The target is uracil phosphoribosyltransferase from Aeropyrum pernix, an enzyme of pyrimidine salvage. Our site consists mostly of beta strands and neighbouring loops, and the binder is a nanobody of 128 residues.

Here is the target: MVAAVRVIGGETPLARYVLKVLRDRTTGFPEFRRYVRIAGSILAVYIAGELGWVEEEVETPLGAKAKELAPAGPVYLVGILGASLPMVEGFASMMPEARIALVAARRVEEPGRLKIEVYYSRLPRMFDGPAVVLDPMLATGKTVAEAVRLARDRGASKVVIGSIIASRQGVEYISSLYGDTPIYTLALDPELDENYFIVPGLGDAGDRALGVEP

And here is the starting nanobody: EVQLVESGGGLVQPGGSLRLSCAASGFTFSKYRMSWVRQAPGKGLEWIGRITSGGSTDYNPSLKSLVTISRDNSKNTLYLQMNSLRAEDTATYYCARTWEFEETYSGKTTEWEMYDRWGQGTTVTVSS

Predicted structure:
């Protein structure tokens, strides 16, 4: 049982509509990219509850005062480069003051193991606010776990993960390392294939979002 | 709306002291790093120093003996104390909200600062 996972597809039919478009093999790259962005915006609505807020008074054009909410401080989005690009934009459109940090990683072939190398990063020196790690596909969880580690090593006391589709295996891996880190995903799929693609999944999110065919 | 408003500038004689203030509004001041930057007439921007949300400071080495940066988070106010002022310290002084990041490529790390909000500045003139 994974206690820290929230599956948004069970909470709003809009998430399932987005999934329908993204899963459909006939969806072309412009529409796929658009709906990855929309998925990022949906995640922002749901992940907002994990972020810190303070009350602020505002004065309306009527001269009346109302108490509303503002972010308690900096909010950081950590994008895992590739398919996360439109997803990060969609999230940021809902919280325009958020800071965007970047991580680029690749698989490094080693006998008998999957190794992730972060070859580029652009990170705040200190995460003095919550960090949201965004990756459309939480497959093995190894790249996301590395991004979580980087944020925590730089002082993030709160890290939240957002994905479009997560695998059961990836969620279990994250939970084994970071059991206090909430995972928000539109869908939770049961398995990975031999090439570590999520099944049923949506194929290669990077290729489909960026317009680059294999 | 994020606002930063500097004050406390004016005419001061060489050797004198001056304290500048920066009033912040529209954001949670206590959570953000802040910087002081100045621009002398006809010159480029010169970094003075930075203060973290927790109060740690770092200064331009050429100015370190002349300046002290502090903050009062309960008043949403940043301060710059300047001592032993010289004619070359004549400048417009700005406070800025600061974001620091590190860029790492192939194991090499470069540190950067970004100033995402600025005040309008306050002018200090040092002359007899």
């Amino acid at each position: 049982m994974v206690a820290a996972v929230r599956v948004i597809g069970g909470e709003t039919p809009l998430a399932r509509y987005v999934l329908k478009v993204l899963r459909d093999r006939t969806t072309g790259f412009p529409e796929f990219r658009r709906y990855v962005r929309i998925a990022g915006s949906i995640l922002a609505v749901y992940i907002a509850g994990e972020l810190g807020w303070v009350e602020e008074e505002v004065e309306t054009p009527l001269g009346a005062k109302a108490k509303e909410l503002a972010p308690a401080g900096p909010v950081y989005l950590v994008g895992i480069l590739g398919a996360s690009l439109p997803m990060v934009e969609g999230f940021a459109s809902m919280m325009p003051e958020a800071r965007i940090a970047l991580v680029a990683a690749r698989r490094v072939e080693e006998p008998g193991r999957l190794k992730i190398e972060v070859y580029y990063s652009r990170l705040p020196r200190m995460f003095d606010g919550p960090a949201v790690v965004l990756d459309p596909m939480l497959a093995t969880g190894k790249t996301v776990a590395e991004a979580v580690r980087l944020a925590r090593d730089r002082g993030a006391s709160k890290v939240v993960i957002g994905s479009i589709i997560a695998s059961r295996q990836g969620v279990e891996y994250i939970s084994s390392l970071y059991g206090d880190t909430p995972i928000y995903t539109l869908a939770l799929d049961p398995e990975l294939d031999e090439n570590y693609f999520i099944v049923p999944g949506l194929g290669d999110a990077g290729d489909r979002a960026l317009g680059v065919e294999p | 709306e994020v606002q930063l408003v500097e004050s406390g500038g004016g005419l001061v004689q060489p050797g004198g002291s001056l304290r500048l203030s920066c009033a912040a509004s529209g954001f949670t001041f206590s959570k953000y790093r802040m910087s002081w930057v100045r621009q002398a007439p006809g010159k480029g921007l010169e970094w003075i120093g930075r203060i973290t949300s927790g109060g740690s400071t770092d200064y331009n080495p050429s100015l370190k003996s002349l300046v002290t940066i502090s903050r009062d988070n309960s008043k949403n106010t940043l301060y710059l104390q300047m001592n032993s002022l010289r004619a070359e310290d004549t400048a417009t002084y700005y406070c800025a909200r600061t974001w620091e990041f590190e860029e790492t490529y192939s194991g090499k790390t470069t540190e950067w600062e970004m100033y995402d909000r600025w005040g309008q500045g306050t002018t200090v003139t040092v002359s007899s």

Every structure we discuss is predicted, and every effect comes from a computed assessment of the interface rather than a measurement. Numbering runs sequentially along each chain, without an antibody scheme. We compare each design with the parent sequence, meaning the best one so far.

## Design 1: positions 31 and 32

We begin in CDR1, with isoleucine in place of both Lys31 and Tyr32. Both original residues rest against target Gly73, and the tyrosine also meets Pro74. After these mutations, predicted affinity is lower. No reliable pose emerges, so the lost packing is only a possible cause.

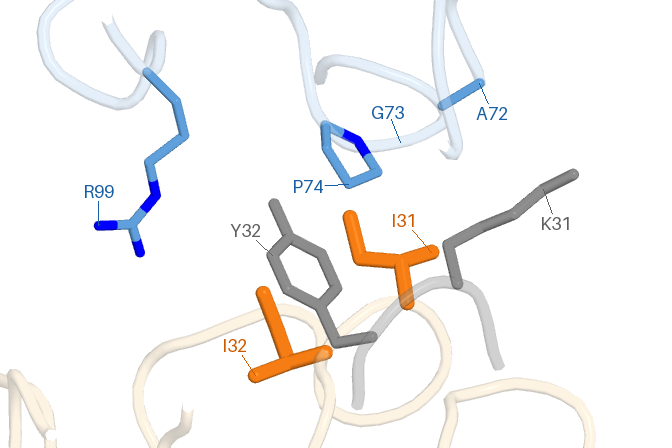
Isoleucine in place of Lys31 and Tyr32 near target Gly73 and Pro74, with old side chains gray, new ones orange and target residues blue. These views use one predicted model apiece and draw its polar contacts as dashes; the description keeps to bonds found in a majority of the models.

## Design 2: positions 101 and 114

In CDR3, we have glutamate in place of Phe101 and aspartate in place of Met114. The phenylalanine lies against target Arg122, Leu123 and Pro124, while the methionine has no steady partner. Upon mutation, the complex is predicted to form less readily. Its geometry is uncertain, but a charge may be poorly suited to the surface that the ring covers.

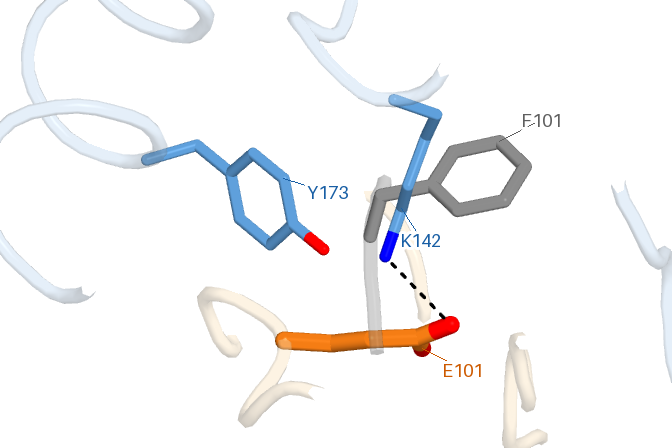
Glutamate in place of Phe101, with the parent laid onto the new pose and target Lys142 and Tyr173 drawn.

## Design 3: positions 114 and 116

Consider aspartate in place of Met114 again, now with glutamine in place of Asp116, which forms a salt bridge with target Arg99. Relative to the parent sequence, modelled affinity is lowered. Removing that charge pair may contribute, though there is no trustworthy pose to check. We keep the starting sequence.

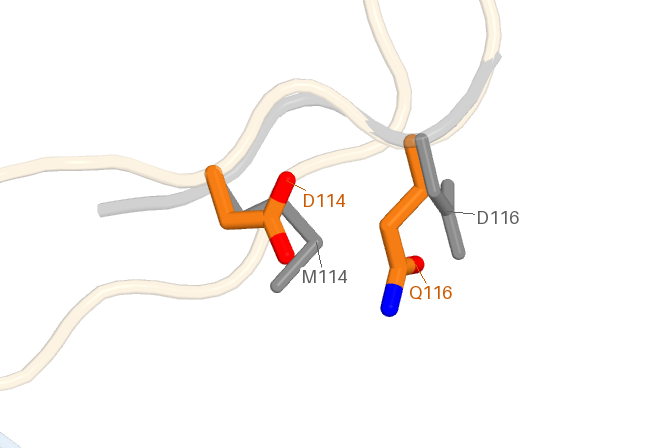
Aspartate in place of Met114 and glutamine in place of Asp116, with the parent laid onto the new pose and no target residue close enough to draw.

## Design 4: positions 99 and 114

Now it is tyrosine in place of Trp99, with glutamate in place of the unengaged Met114, that concerns us. The tryptophan leans on target Tyr76 and Arg99. Predicted binding improves, and this becomes the parent sequence.

Tyr99 keeps both partners and adds target Pro74, while Glu114 forms salt bridges with target Arg99 and Arg122. Some packing by binder Thr28 and Asp116 is lost. Glutamate may reach the arginines better than the shorter aspartate, but each comes with other mutations, so we cannot be sure.

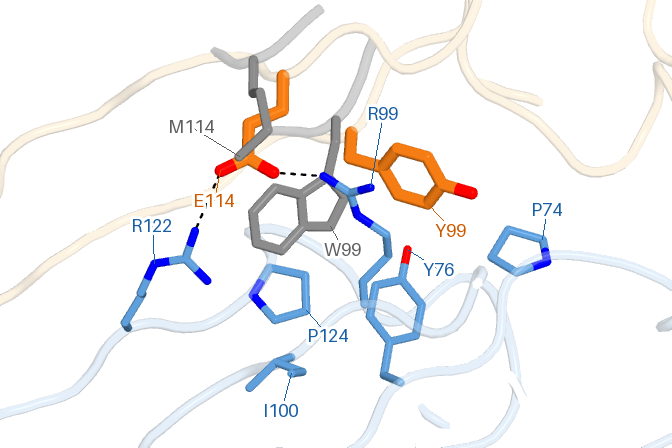
Tyrosine in place of Trp99 and glutamate in place of Met114, near target Pro74, Tyr76, Arg99 and Arg122.

## Design 5: positions 101 and 102

Take methionine in place of Phe101 and tryptophan in place of Glu102. Beside the ring's packing site, Glu102 pairs its backbone with target Leu123 and its charge with Arg125 and Arg154. Next to the parent sequence, this variant is expected to bind far worse. It cannot be placed confidently, plausibly because an aromatic ring and an acid disappear together.

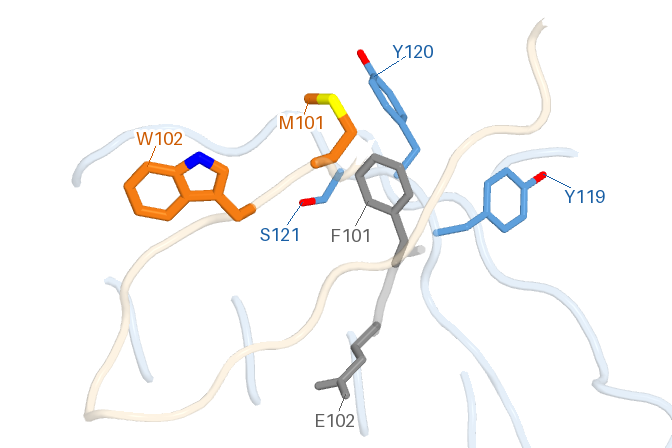
Methionine in place of Phe101 and tryptophan in place of Glu102, with the parent laid onto the new pose near target Tyr119, Tyr120 and Ser121.

## Design 6: positions 31 and 102

Here we have tyrosine in place of Lys31, which now only grazes the target, and valine in place of Glu102, the partner of target Arg125 and Arg154. In the prediction, this variant behaves as a severely compromised binder. The pose is unresolved. Valine cannot form salt bridges, which is a likely cost, although the tyrosine may also contribute.

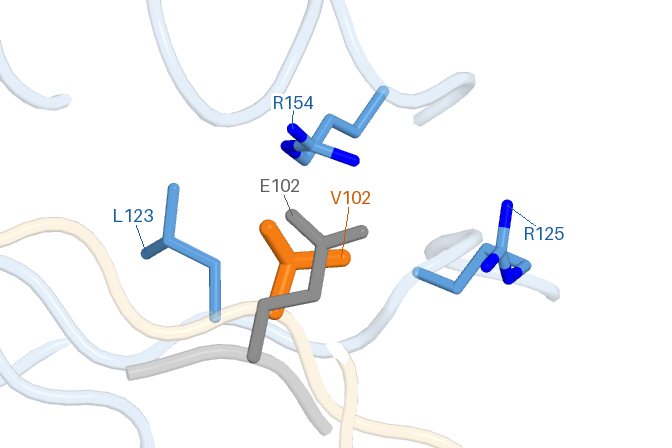
Valine in place of Glu102, with target Leu123, Arg125 and Arg154.

## Design 7: positions 100 and 101

Next come phenylalanine in place of Glu100 and alanine in place of Phe101. Glu100 holds target Arg125 through a backbone hydrogen bond and a salt bridge, and Phe101 covers the target residues just before it. After these mutations, computed affinity is far lower. No dependable pose results, and moving the ring along by one position apparently cannot replace what is removed.

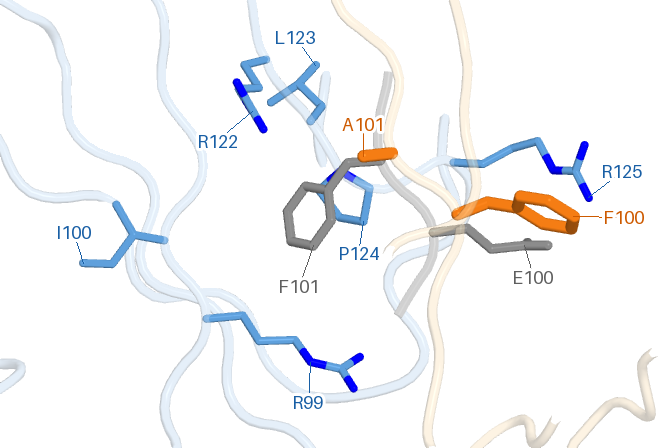
Phenylalanine in place of Glu100 and alanine in place of Phe101, beside target Arg122 through Arg125.

## Design 8: positions 101 and 117

Now take tryptophan in place of Phe101, on that same patch, and tyrosine in place of Arg117, which pairs with target Glu97. Upon mutation, the complex is expected to form more readily, and we carry both forward.

Trp101 retains the old contacts and extends to target Arg99, Ile100 and Ala101, while Tyr117 makes a hydrogen bond to Glu97. Salt bridges shift too: binder Asp116 gains one with target Arg99, while Glu102 loses target Arg125 and Glu114 loses target Arg122. The larger ring probably fills the patch better, though the tyrosine may share the credit.

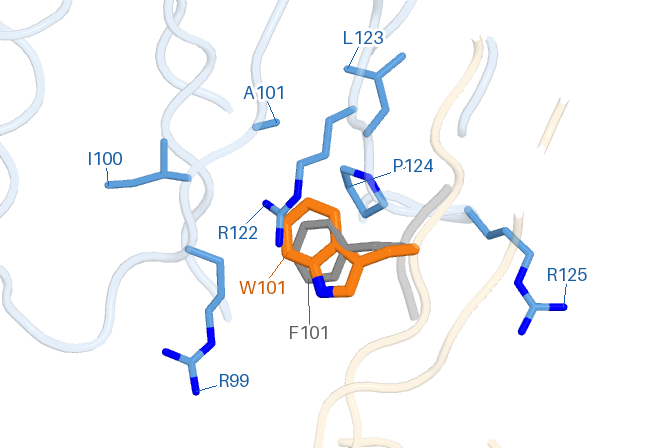
Tryptophan in place of Phe101, among target Arg99 through Ala101 and Arg122 through Arg125.

## Design 9: position 100

Consider a single mutation, glutamine in place of Glu100, the partner of target Arg125. Relative to the parent sequence, predicted affinity is sharply lowered, and the pose becomes unreliable. Glutamine keeps roughly the same size and shape, so we can infer that the negative charge matters here.

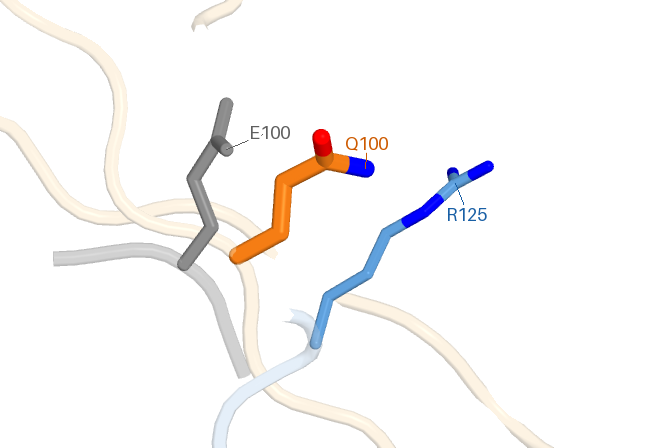
Glutamine in place of Glu100, beside target Arg125.

## Design 10: positions 33 and 101

This time it is asparagine in place of Arg33 and lysine in place of Trp101. Arg33 forms a salt bridge with target Asp128, and Trp101 covers the patch that includes target Arg99 and Arg122. Modelled binding worsens greatly. Without a credible pose, we can only suspect the lost bridge, the lost ring, or a positive charge among arginines.

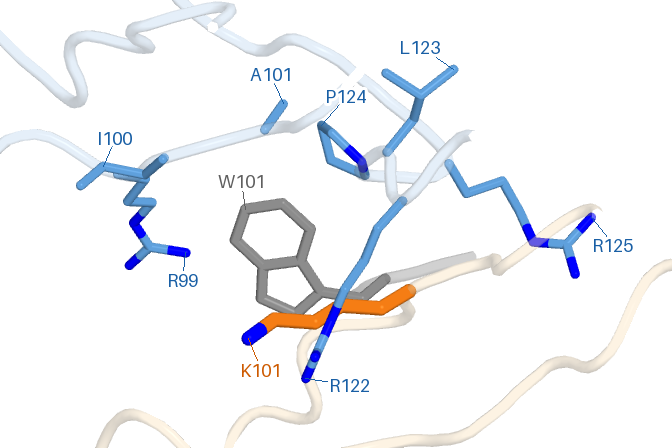
Lysine in place of Trp101, with target Arg99, Arg122, Arg125 and their neighbours.

## Design 11: positions 31 and 106

We turn to serine in place of Lys31 and glutamate in place of Ser106. The lysine merely brushes the target around Gly73, and Ser106 hardly meets target Tyr119. Next to the parent sequence, this variant is predicted to bind far better, and both mutations stay.

Ser31 makes a hydrogen bond to the backbone of target Ala72. Glu106 pairs backbones with target Tyr119 and forms a salt bridge with target Arg106, despite the like charge of target Glu117 nearby. Together they may secure two loosely held parts of the interface.

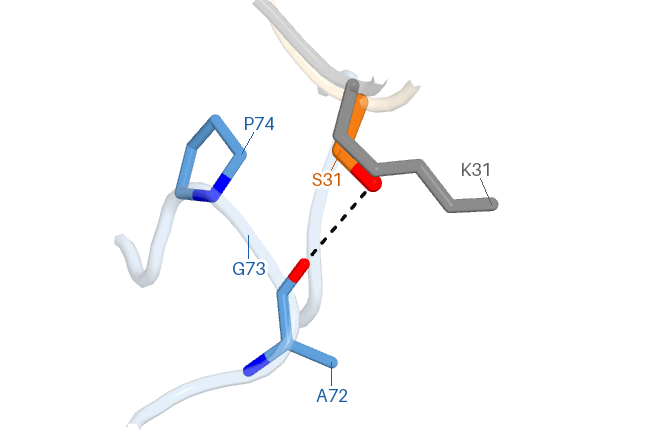
Serine in place of Lys31, with target Ala72, Gly73 and Pro74.

## Design 12: positions 106 and 114

Here we have serine in place of Glu106 and arginine in place of Glu114. These acids pair with target Arg106 and Arg99, respectively. The variant behaves as a much weaker binder in the prediction, with no settled pose. Neither salt bridge is possible now, and binder Arg114 may also repel target Arg99.

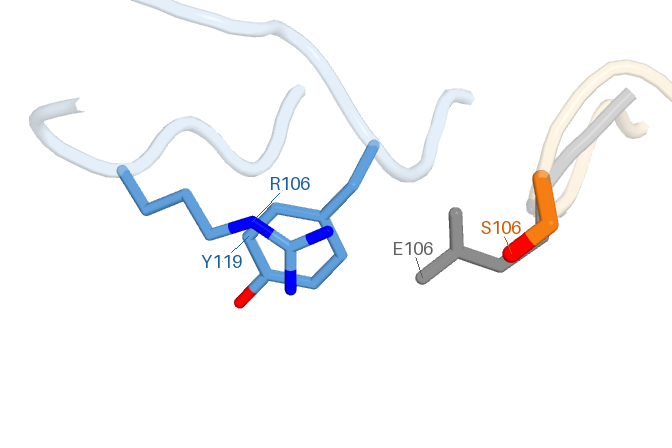
Serine in place of Glu106, with target Arg106 and Tyr119.

## Design 13: positions 104 and 105

Take valine in place of Thr104, whose backbone bonds to target Ser121, and tryptophan in place of Tyr105, which rests on target Tyr119 and Tyr120. After these mutations, computed affinity is about the same, so the parent sequence stands. The new residues keep those contacts, presumably because one works through its backbone and the other remains aromatic.

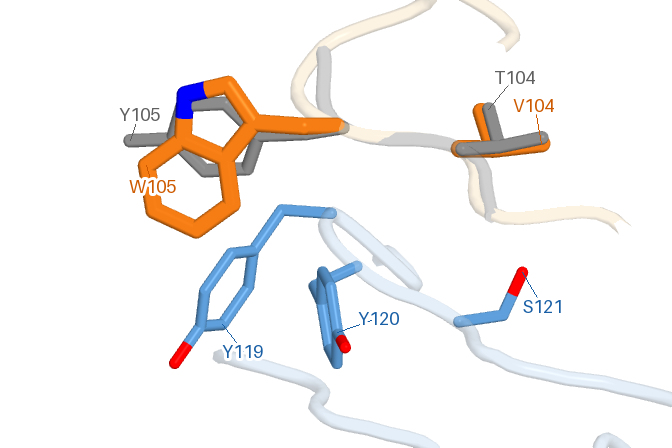
Valine in place of Thr104 and tryptophan in place of Tyr105, along target Tyr119, Tyr120 and Ser121.

## Design 14: positions 27 and 111

Now we have tyrosine in place of Phe27, which makes no lasting target contact, and alanine in place of Glu111, which forms a salt bridge with target Arg125. Upon mutation, the complex is predicted to form about as readily, and neither is kept. Tyr27 remains unengaged and Ala111 scarcely reaches the arginine. Binder Glu102 regains its bridge to Arg125, which may compensate.

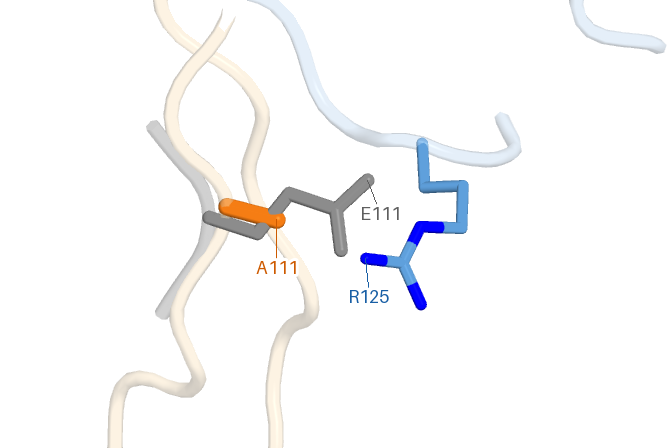
Alanine in place of Glu111, beside target Arg125.

## What the predictions favor

Design 11 is the best overall, carrying Ser31, Tyr99, Trp101, Glu106, Glu114 and Tyr117. It is predicted to bind far better than the start, and its modelled interface is moderately confident.

Here is its sequence: EVQLVESGGGLVQPGGSLRLSCAASGFTFSSYRMSWVRQAPGKGLEWIGRITSGGSTDYNPSLKSLVTISRDNSKNTLYLQMNSLRAEDTATYYCARTYEWEETYEGKTTEWEEYDYWGQGTTVTVSS

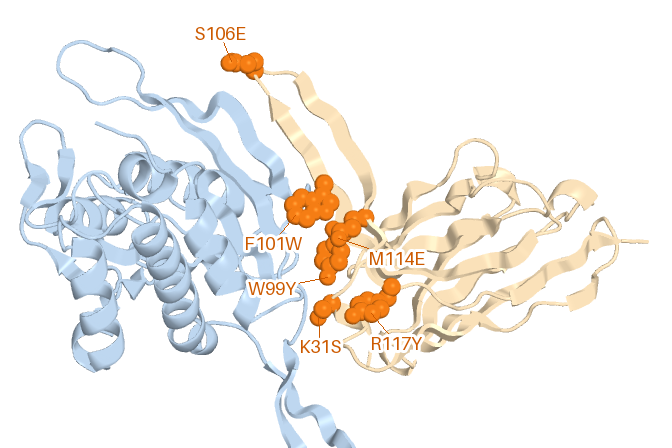
The whole final complex, with the target pale blue, the binder pale orange and side chains that differ from the start as orange spheres.

So what does this target want? The predictions favor a CDR3 that pairs its backbone with the target from Tyr119 to Arg125 and offers acids to the surrounding arginines. The clearest case is binder Glu100, with support from paired mutations for acids at 102, 106, 114 and 116. They also favor a large aromatic at binder position 101. The best design has further rings at 32, 99 and 105, hydrogen bonding side chains at 31 and 117, and Arg33 facing target Asp128.

Binder positions 27, 104, 105 and 111 appear to tolerate the mutations tried. The predictions argue against neutralizing Glu100 and, less directly, against removing the acid at 102, giving up the ring at 101, or bringing positive charge toward the target's arginines.